# Mutations in a minibinder against a Flavobacterium DUF4248 protein

The binder covered a mostly helical surface on a DUF4248 domain-containing protein from Flavobacterium. Two helical stretches and a loop of the target presented several acidic side chains around a patch of threonine, glycine and isoleucine. The 72-residue minibinder met this surface mainly with its third and fourth helices.

Target sequence: MNTQEMELQTLPYSVNKKKLTALYVASGMTERQIRDGINTIIADNRKLPSDKPVNVQNIWNCEFMEFVDTYGLPKGYKK

Starting binder: SEEERARIIQRFADAADANPSPALAKQAEDMAEGLPPEAKQSLRILYQFLLNYYTDLRDYPKAHSFLRKMAQ

Computed backbone of the complex, before any changes:
């Protein structure tokens, strides 16, 4: 394979949970792993109460970057 | 080899994830503390299990501590 002919996509600045899931399922993660990872980041970052589900669908850039730092770039993407 | 160790640890994590308990979570924590820091694949497997375990309990600060260890 000639890597010079492949072009990596620039990582989007912002994603919601639906897009995050699509990116990382394509990279081989389970939906549970993705959900648990991003919900943990969101809940701790936003100091959400522990007795309620994490229902927000928006992901702040700093939360997305922490997810990327933890799990790596999704397949086909560059920073 | 680290690959063989990681396979053994993955089997533990899969079994523990199928039937989780505080005893298995403690065992995973103890196993991670006993591994050398260069055992990155094995540590990542254990931290992923612990992240999922504490997330299911909605203990997000503790789940997040294991997520941060995965990022290192």
């Amino acid at each position: 394979m000639n890597t010079q002919e492949m072009e990596l996509q620039t990582l989007p600045y912002s994603v919601n949970k639906k897009k995050l899931t699509a990116l990382y399922v394509a990279s081989g993660m389970t939906e549970r792993q993705i959900r648990d990872g991003i919900n943990t980041i969101i809940a701790d970052n936003r100091k959400l109460p522990s007795d309620k589900p994490v229902n927000v669908q928006n992901i702040w850039n700093c939360e997305f970057m922490e997810f990327v730092d933890t799990y790596g770039l999704p397949k086909g993407y560059k920073k | 080899s680290e690959e063989e160790r990681a396979r053994i640890i993955q089997r533990f994590a899969d079994a523990a994830d199928a039937n989780p308990s505080p005893a298995l979570a403690k065992q995973a924590e103890d196993m991670a503390e006993g591994l050398p820091p260069e055992a990155k694949q094995s540590l990542r497997i254990l931290y992923q299990f612990l992240l999922n375990y504490y997330t299911d309990l909605r203990d997000y600060p503790k789940a997040h501590s294991f997520l941060r260890k995965m990022a290192q």

All structures and outcomes were computed, and none was tested by experiment. Each trial made one mutation in the parent sequence, meaning the best design up to that point, and was judged against it.

## 1. Leucine 67 to alanine

Mutating leucine 67 to alanine was predicted to be very harmful. From the binder's fourth helix, the leucine had rested against the target's Gly37, Ile41, Glu66 and Thr70. The variant could not be placed reliably on the target, probably because a methyl group left too much of this patch unfilled. Leucine was retained.

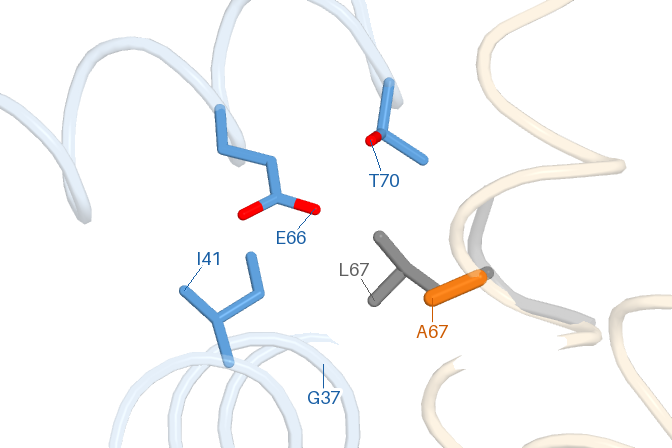
Leucine 67 to alanine, overlaid on the parent's pose, with the old side chain in gray, the new one in orange and target residues Gly37, Ile41, Glu66 and Thr70 in blue. Each close-up shows one of several predicted models, with close polar atoms joined by dashes; the description keeps to bonds found in a majority of the models.

## 2. Asparagine 52 to aspartate

Changing asparagine 52 to aspartate gave a poorer predicted binder. The asparagine, in the third helix, had touched the target's Arg32, whereas the variant's binding mode was uncertain. The new negative charge may have been repelled by the target's nearby Asp36. The mutation was dropped.

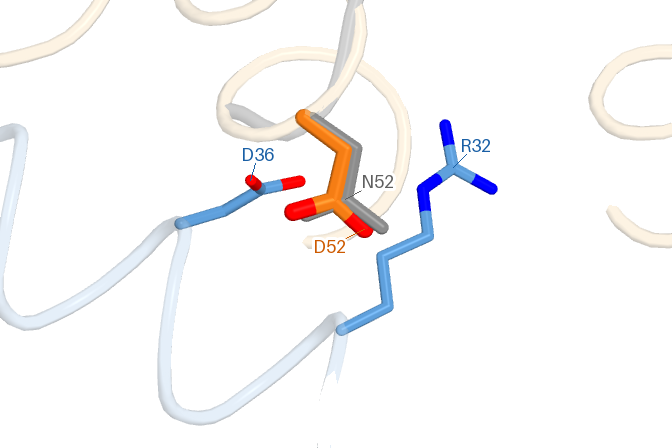
Asparagine 52 to aspartate, overlaid on the parent's pose, with target Arg32 and Asp36.

## 3. Aspartate 17 to glutamate

The mutation of aspartate 17 to glutamate was predicted to be helpful. This first-helix position exchanged a salt bridge with the target's Arg32 for only a glancing contact. Elsewhere, binder Asn52 gained a hydrogen bond to target Asp36, and binder Pro61 met target Asp44. The benefit may therefore have come from a small resettling of the interface. Glu17 entered the parent sequence.

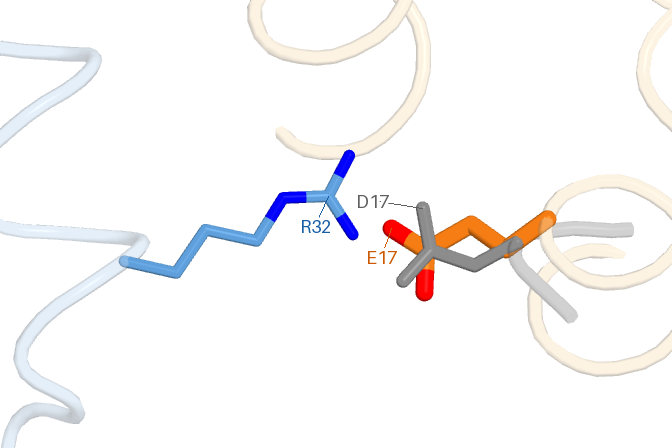
Aspartate 17 to glutamate, with target Arg32.

## 4. Methionine 70 to leucine

A much poorer predicted binder resulted from mutating methionine 70 to leucine. The fourth-helix methionine had lain against the target's Thr70 and Tyr71, which the shorter, branched leucine only grazed. Binder Arg44 also lost its hydrogen bond to the target's Thr70 backbone, while binder Pro61 and His64 parted from target Asp44 and Ile41, respectively. Methionine's reach and flexibility appeared to matter, and it was kept.

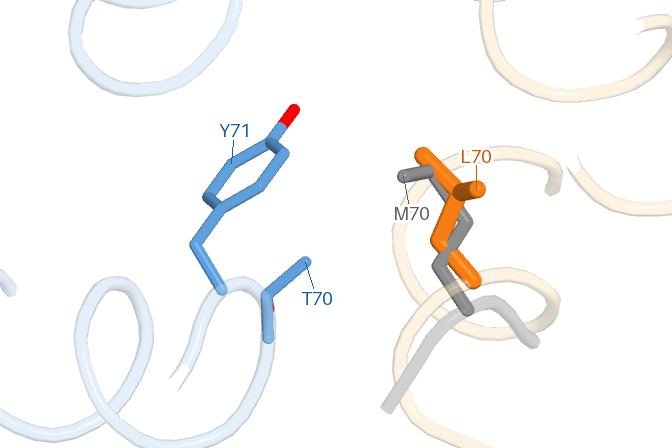
Methionine 70 to leucine, with target Thr70 and Tyr71.

## 5. Alanine 71 to valine

Changing alanine 71 to valine produced a better predicted binder. Just beyond the fourth helix, the alanine had touched the target's Thr70, while the valine leaned on Asp69 instead. Binder Arg68 also formed a salt bridge with target Asp44. The larger nonpolar side chain may have seated this end of the binder more snugly. Val71 was carried forward.

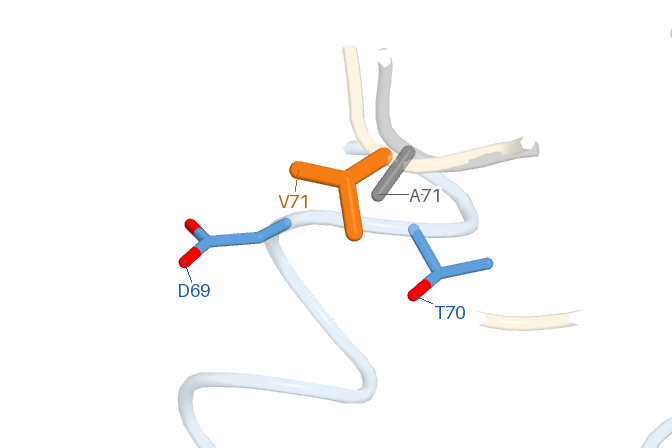
Alanine 71 to valine, with target Asp69 and Thr70.

## 6. Leucine 67 to alanine

Repeated in the updated parent sequence, leucine 67 to alanine was again predicted to be very harmful. Without the leucine spanning the target's Gly37, Ile41, Glu66 and Thr70, no dependable binding mode emerged. Glu17 and Val71 evidently could not make up for its missing bulk, and Leu67 stayed.

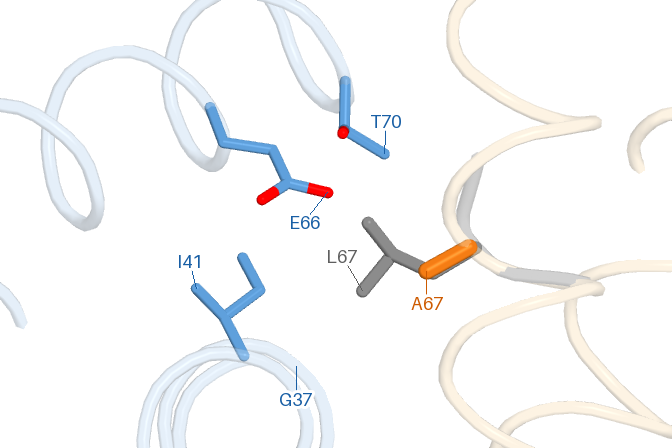
Leucine 67 to alanine, overlaid on the parent's pose, with target Gly37, Ile41, Glu66 and Thr70.

## 7. Glutamine 72 to aspartate

With glutamine 72 mutated to aspartate, the design was a far poorer predicted binder. Neither residue, at the binder's C-terminus, touched the target consistently, although binder Arg68 moved its salt bridge from target Asp44 to Glu66. The contacts did not explain so large a loss, though added negative charge near the target's Asp69 may have contributed. Glutamine remained.

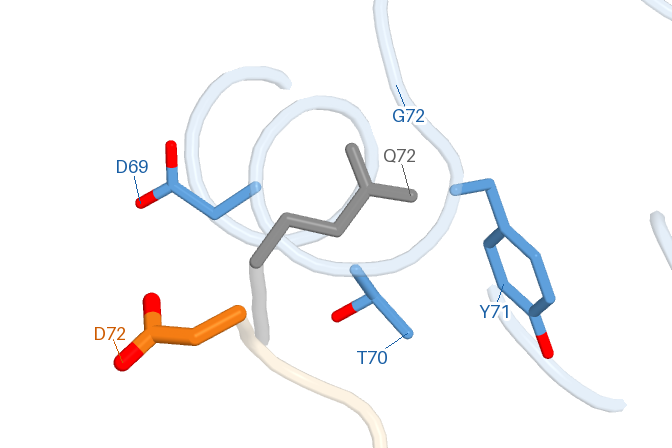
Glutamine 72 to aspartate, with target Asp69, Thr70, Tyr71 and Gly72.

## 8. Asparagine 52 to serine

Mutating asparagine 52 to serine was predicted to be helpful. Serine preserved the hydrogen bond to the target's Asp36, and binder Gln48 gained a contact with target Gln33. Together with the aspartate trial, this suggested that the position suited a neutral hydrogen-bond donor, with a compact one perhaps letting the third helix settle closer. Ser52 joined the parent sequence.

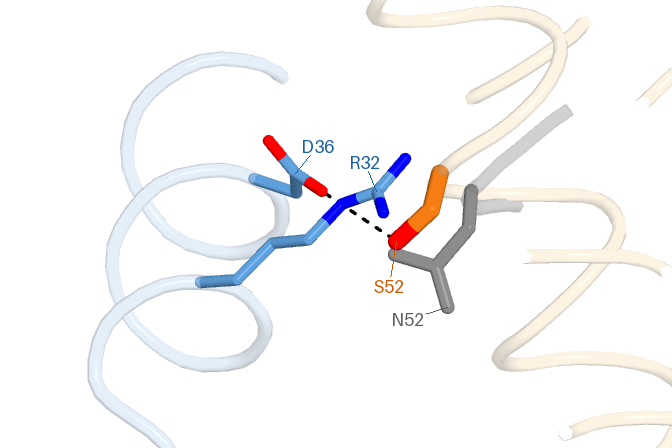
Asparagine 52 to serine, with target Arg32 and Asp36.

## 9. Arginine 58 to glutamate

The charge reversal of arginine 58 to glutamate was predicted to be harmless, though no improvement. In the loop between the third and fourth helices, the arginine had lain along the target's Ser50, Lys52 and Pro53 and hydrogen-bonded to its Asp51 backbone. Glutamate lay along target residues 51 to 53 and bonded to the backbones of Asp51 and Lys52. Binder Tyr60 also gained a bond to that Lys52 backbone, while binder His64 lost one to target Asp44. Charge seemed to matter little here, and arginine stayed.

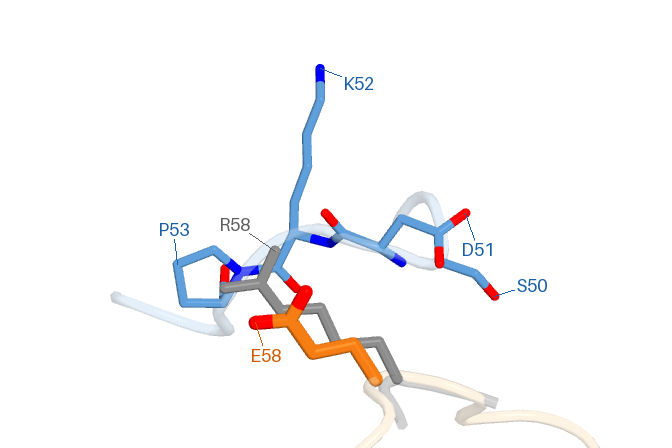
Arginine 58 to glutamate, with target Ser50, Asp51, Lys52 and Pro53.

## 10. Glutamine 72 to asparagine

Shortening glutamine 72 to asparagine was predicted to be harmful. In the current parent sequence, this residue made a backbone-to-backbone hydrogen bond with the target's Asp69, and asparagine did the same, so the contacts left the decline unexplained. Since a neutral replacement also fared worse, charge could not be the whole story at this position. Gln72 was retained.

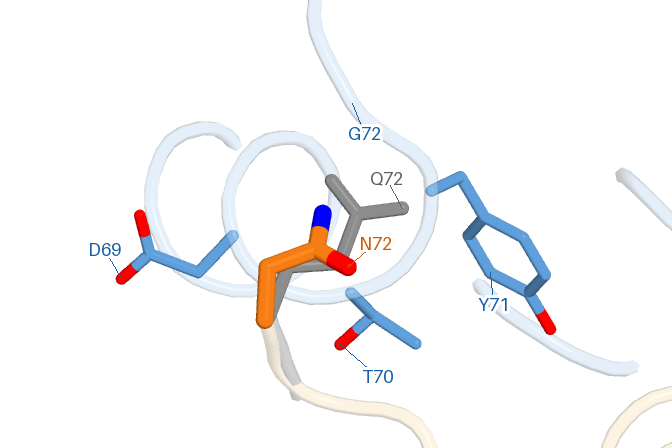
Glutamine 72 to asparagine, with target Asp69, Thr70, Tyr71 and Gly72.

## 11. Histidine 64 to lysine

Mutating histidine 64 to lysine yielded an about equally good predicted binder. The fourth-helix histidine had touched the target's Thr40, Asp44 and Glu66 and hydrogen-bonded to both acids. Lysine turned those bonds into salt bridges, but both it and binder Leu67 lost close packing with target Glu66. Stronger charge pairing may have been offset by a looser fit. The parent sequence was unchanged.

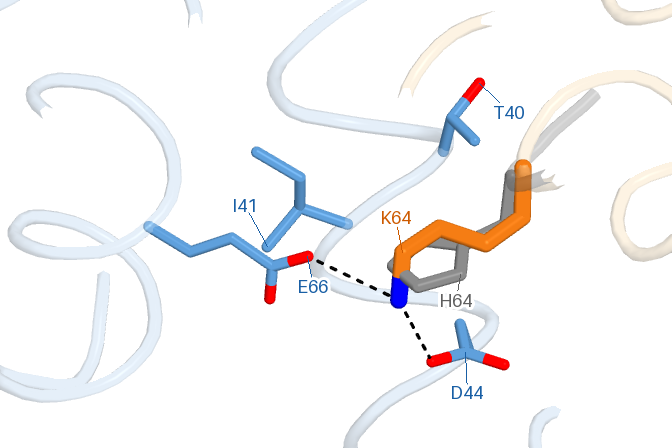
Histidine 64 to lysine, with target Thr40, Ile41, Asp44 and Glu66.

## 12. Arginine 44 to glycine

The change of arginine 44 to glycine was predicted to be highly harmful. Arginine had reached from the third helix to hydrogen-bond with the target's Thr70 backbone, whereas glycine made no lasting contact. Besides removing that link, glycine may have destabilized the helix through its flexibility. It was not adopted.

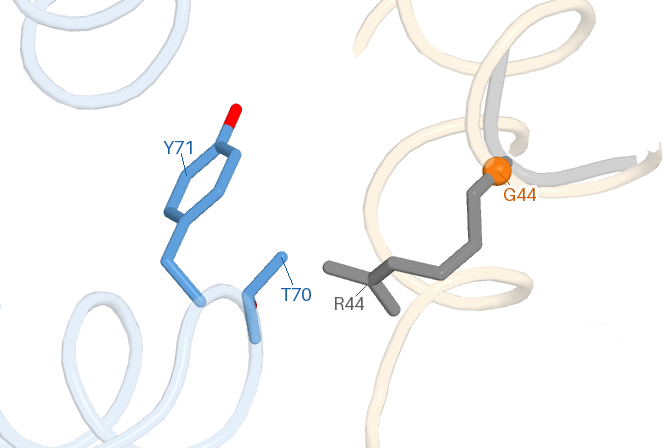
Arginine 44 to glycine, with target Thr70 and Tyr71.

## 13. Glutamine 48 to tyrosine

Mutating glutamine 48 to tyrosine made a much poorer predicted binder. The third-helix glutamine had touched the target's Gln33 and Tyr71 and hydrogen-bonded to the latter, but tyrosine kept only the Gln33 contact. Binder Ser52 gained a hydrogen bond to target Arg32, yet binder Leu67 and Met70 lost touch with target Glu66 and Thr70, respectively. The ring apparently could not reproduce the amide's fit against Tyr71. Glutamine was kept.

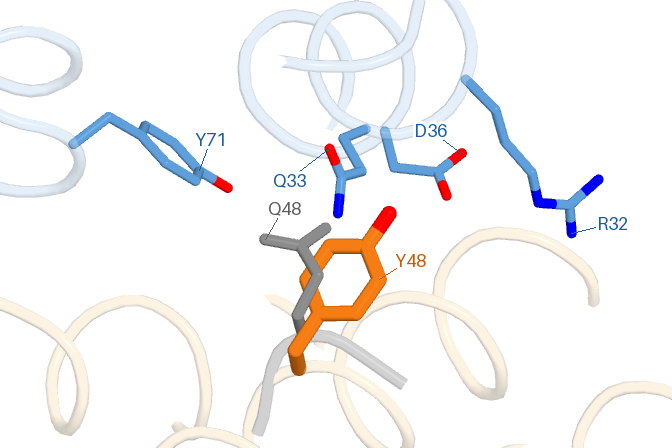
Glutamine 48 to tyrosine, with target Arg32, Gln33, Asp36 and Tyr71.

## 14. Threonine 55 to aspartate

Threonine 55 to aspartate was predicted to be a very harmful mutation. Both side chains, in the third helix, touched the target's Asp36 and hydrogen-bonded to its Thr40. Aspartate, however, put a negative charge beside Asp36, and binder Val71 lost contact with target Asp69. Repulsion was the likely cause, especially as binder Asp56 already lay near the same target acid. Threonine stayed.

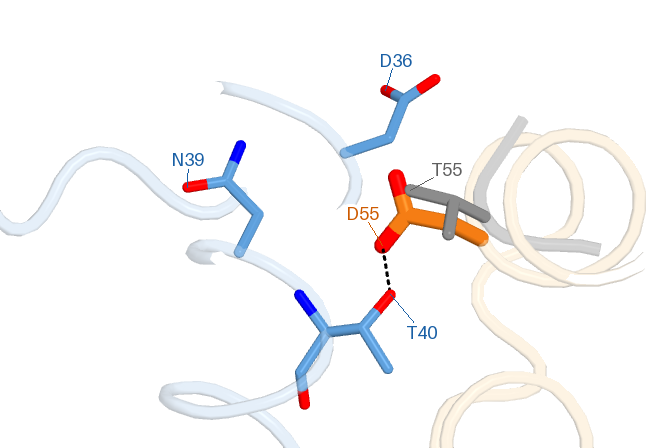
Threonine 55 to aspartate, with target Asp36, Asn39 and Thr40.

## 15. Glutamine 48 to leucine

Changing glutamine 48 to leucine led to a far poorer predicted binder. Leucine gave up the contact with the target's Gln33 and merely brushed its Tyr71, to which it could offer no side-chain hydrogen bond. Binder His64 also lost its bond to target Asp44. Both replacements at position 48 had forfeited the Tyr71 bond, suggesting that it was important. Gln48 remained.

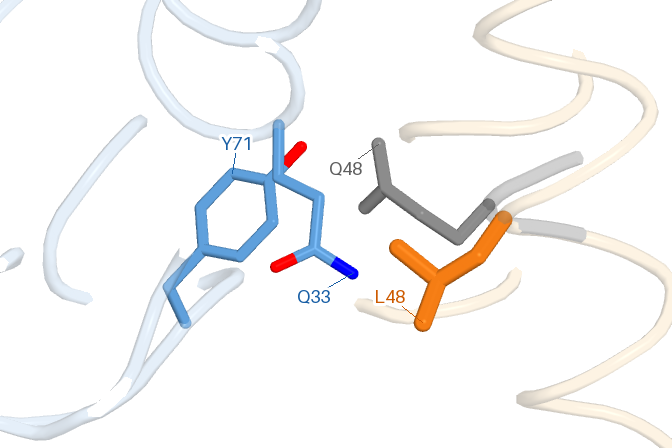
Glutamine 48 to leucine, with target Gln33 and Tyr71.

## 16. Methionine 70 to tryptophan

Enlarging methionine 70 to tryptophan was predicted to be severely harmful. Tryptophan still met the target's Tyr71 but no longer its Thr70. Binder Arg44 and Gln48 lost their respective hydrogen bonds to the target's Thr70 backbone and Tyr71, and binder Leu67 separated from target Glu66. With both leucine and tryptophan faring badly, this site seemed to need a slender, flexible shape as well as hydrophobicity. Methionine was retained.

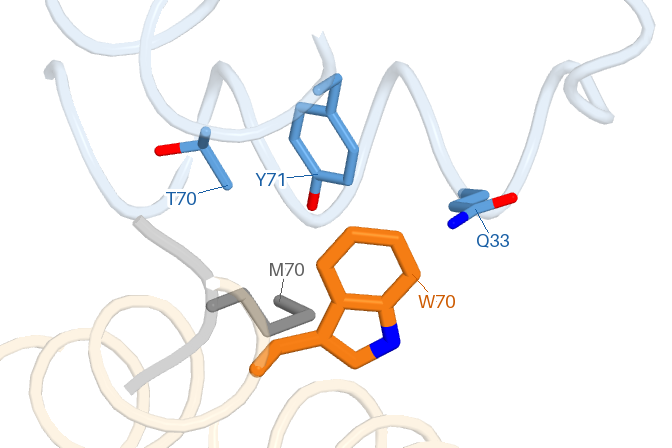
Methionine 70 to tryptophan, with target Gln33, Thr70 and Tyr71.

## The best design and the target's preferences

The best design came from trial 8 and combined aspartate 17 to glutamate, asparagine 52 to serine and alanine 71 to valine. It was a far better predicted binder than the starting design, and its interface was modelled with confidence.

Final binder: SEEERARIIQRFADAAEANPSPALAKQAEDMAEGLPPEAKQSLRILYQFLLSYYTDLRDYPKAHSFLRKMVQ

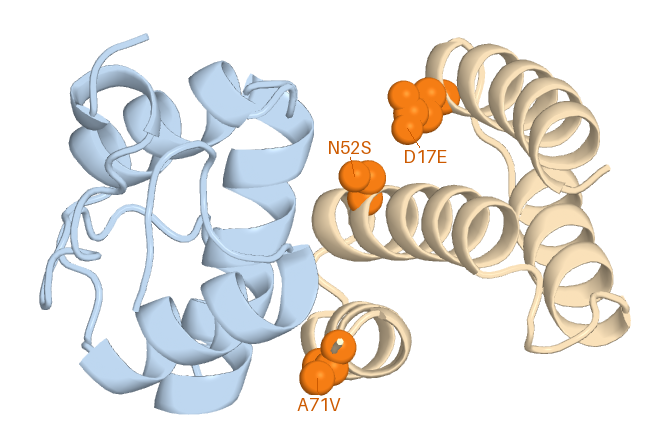
The final complex, with the target in pale blue, the binder in pale orange and side chains differing from the start as orange spheres.

The predictions favored a closely fitted nonpolar center, with binder Leu67 covering target Gly37 and Ile41, a flexible Met70 against target Thr70 and Tyr71, and Val71 beside target Asp69. Around it, they favored binder Arg44 reaching the target's Thr70 backbone, Gln48 bonding to target Tyr71, and small, neutral hydroxyl side chains at binder positions 52 and 55 facing target Asp36 and Thr40. Glutamate was preferred at binder position 17 and glutamine at 72, for less evident reasons. Binder position 64 accepted histidine or lysine between target Asp44 and Glu66, and position 58 tolerated either charge. Binder Leu51, Asp56, Tyr60 and Ala63 also made contacts but went untested.

The predictions argued against shrinking binder Leu67, putting branched or bulky side chains in place of Met70, removing the hydrogen bonds of Arg44 or Gln48, and adding acidic side chains next to the target's Asp36.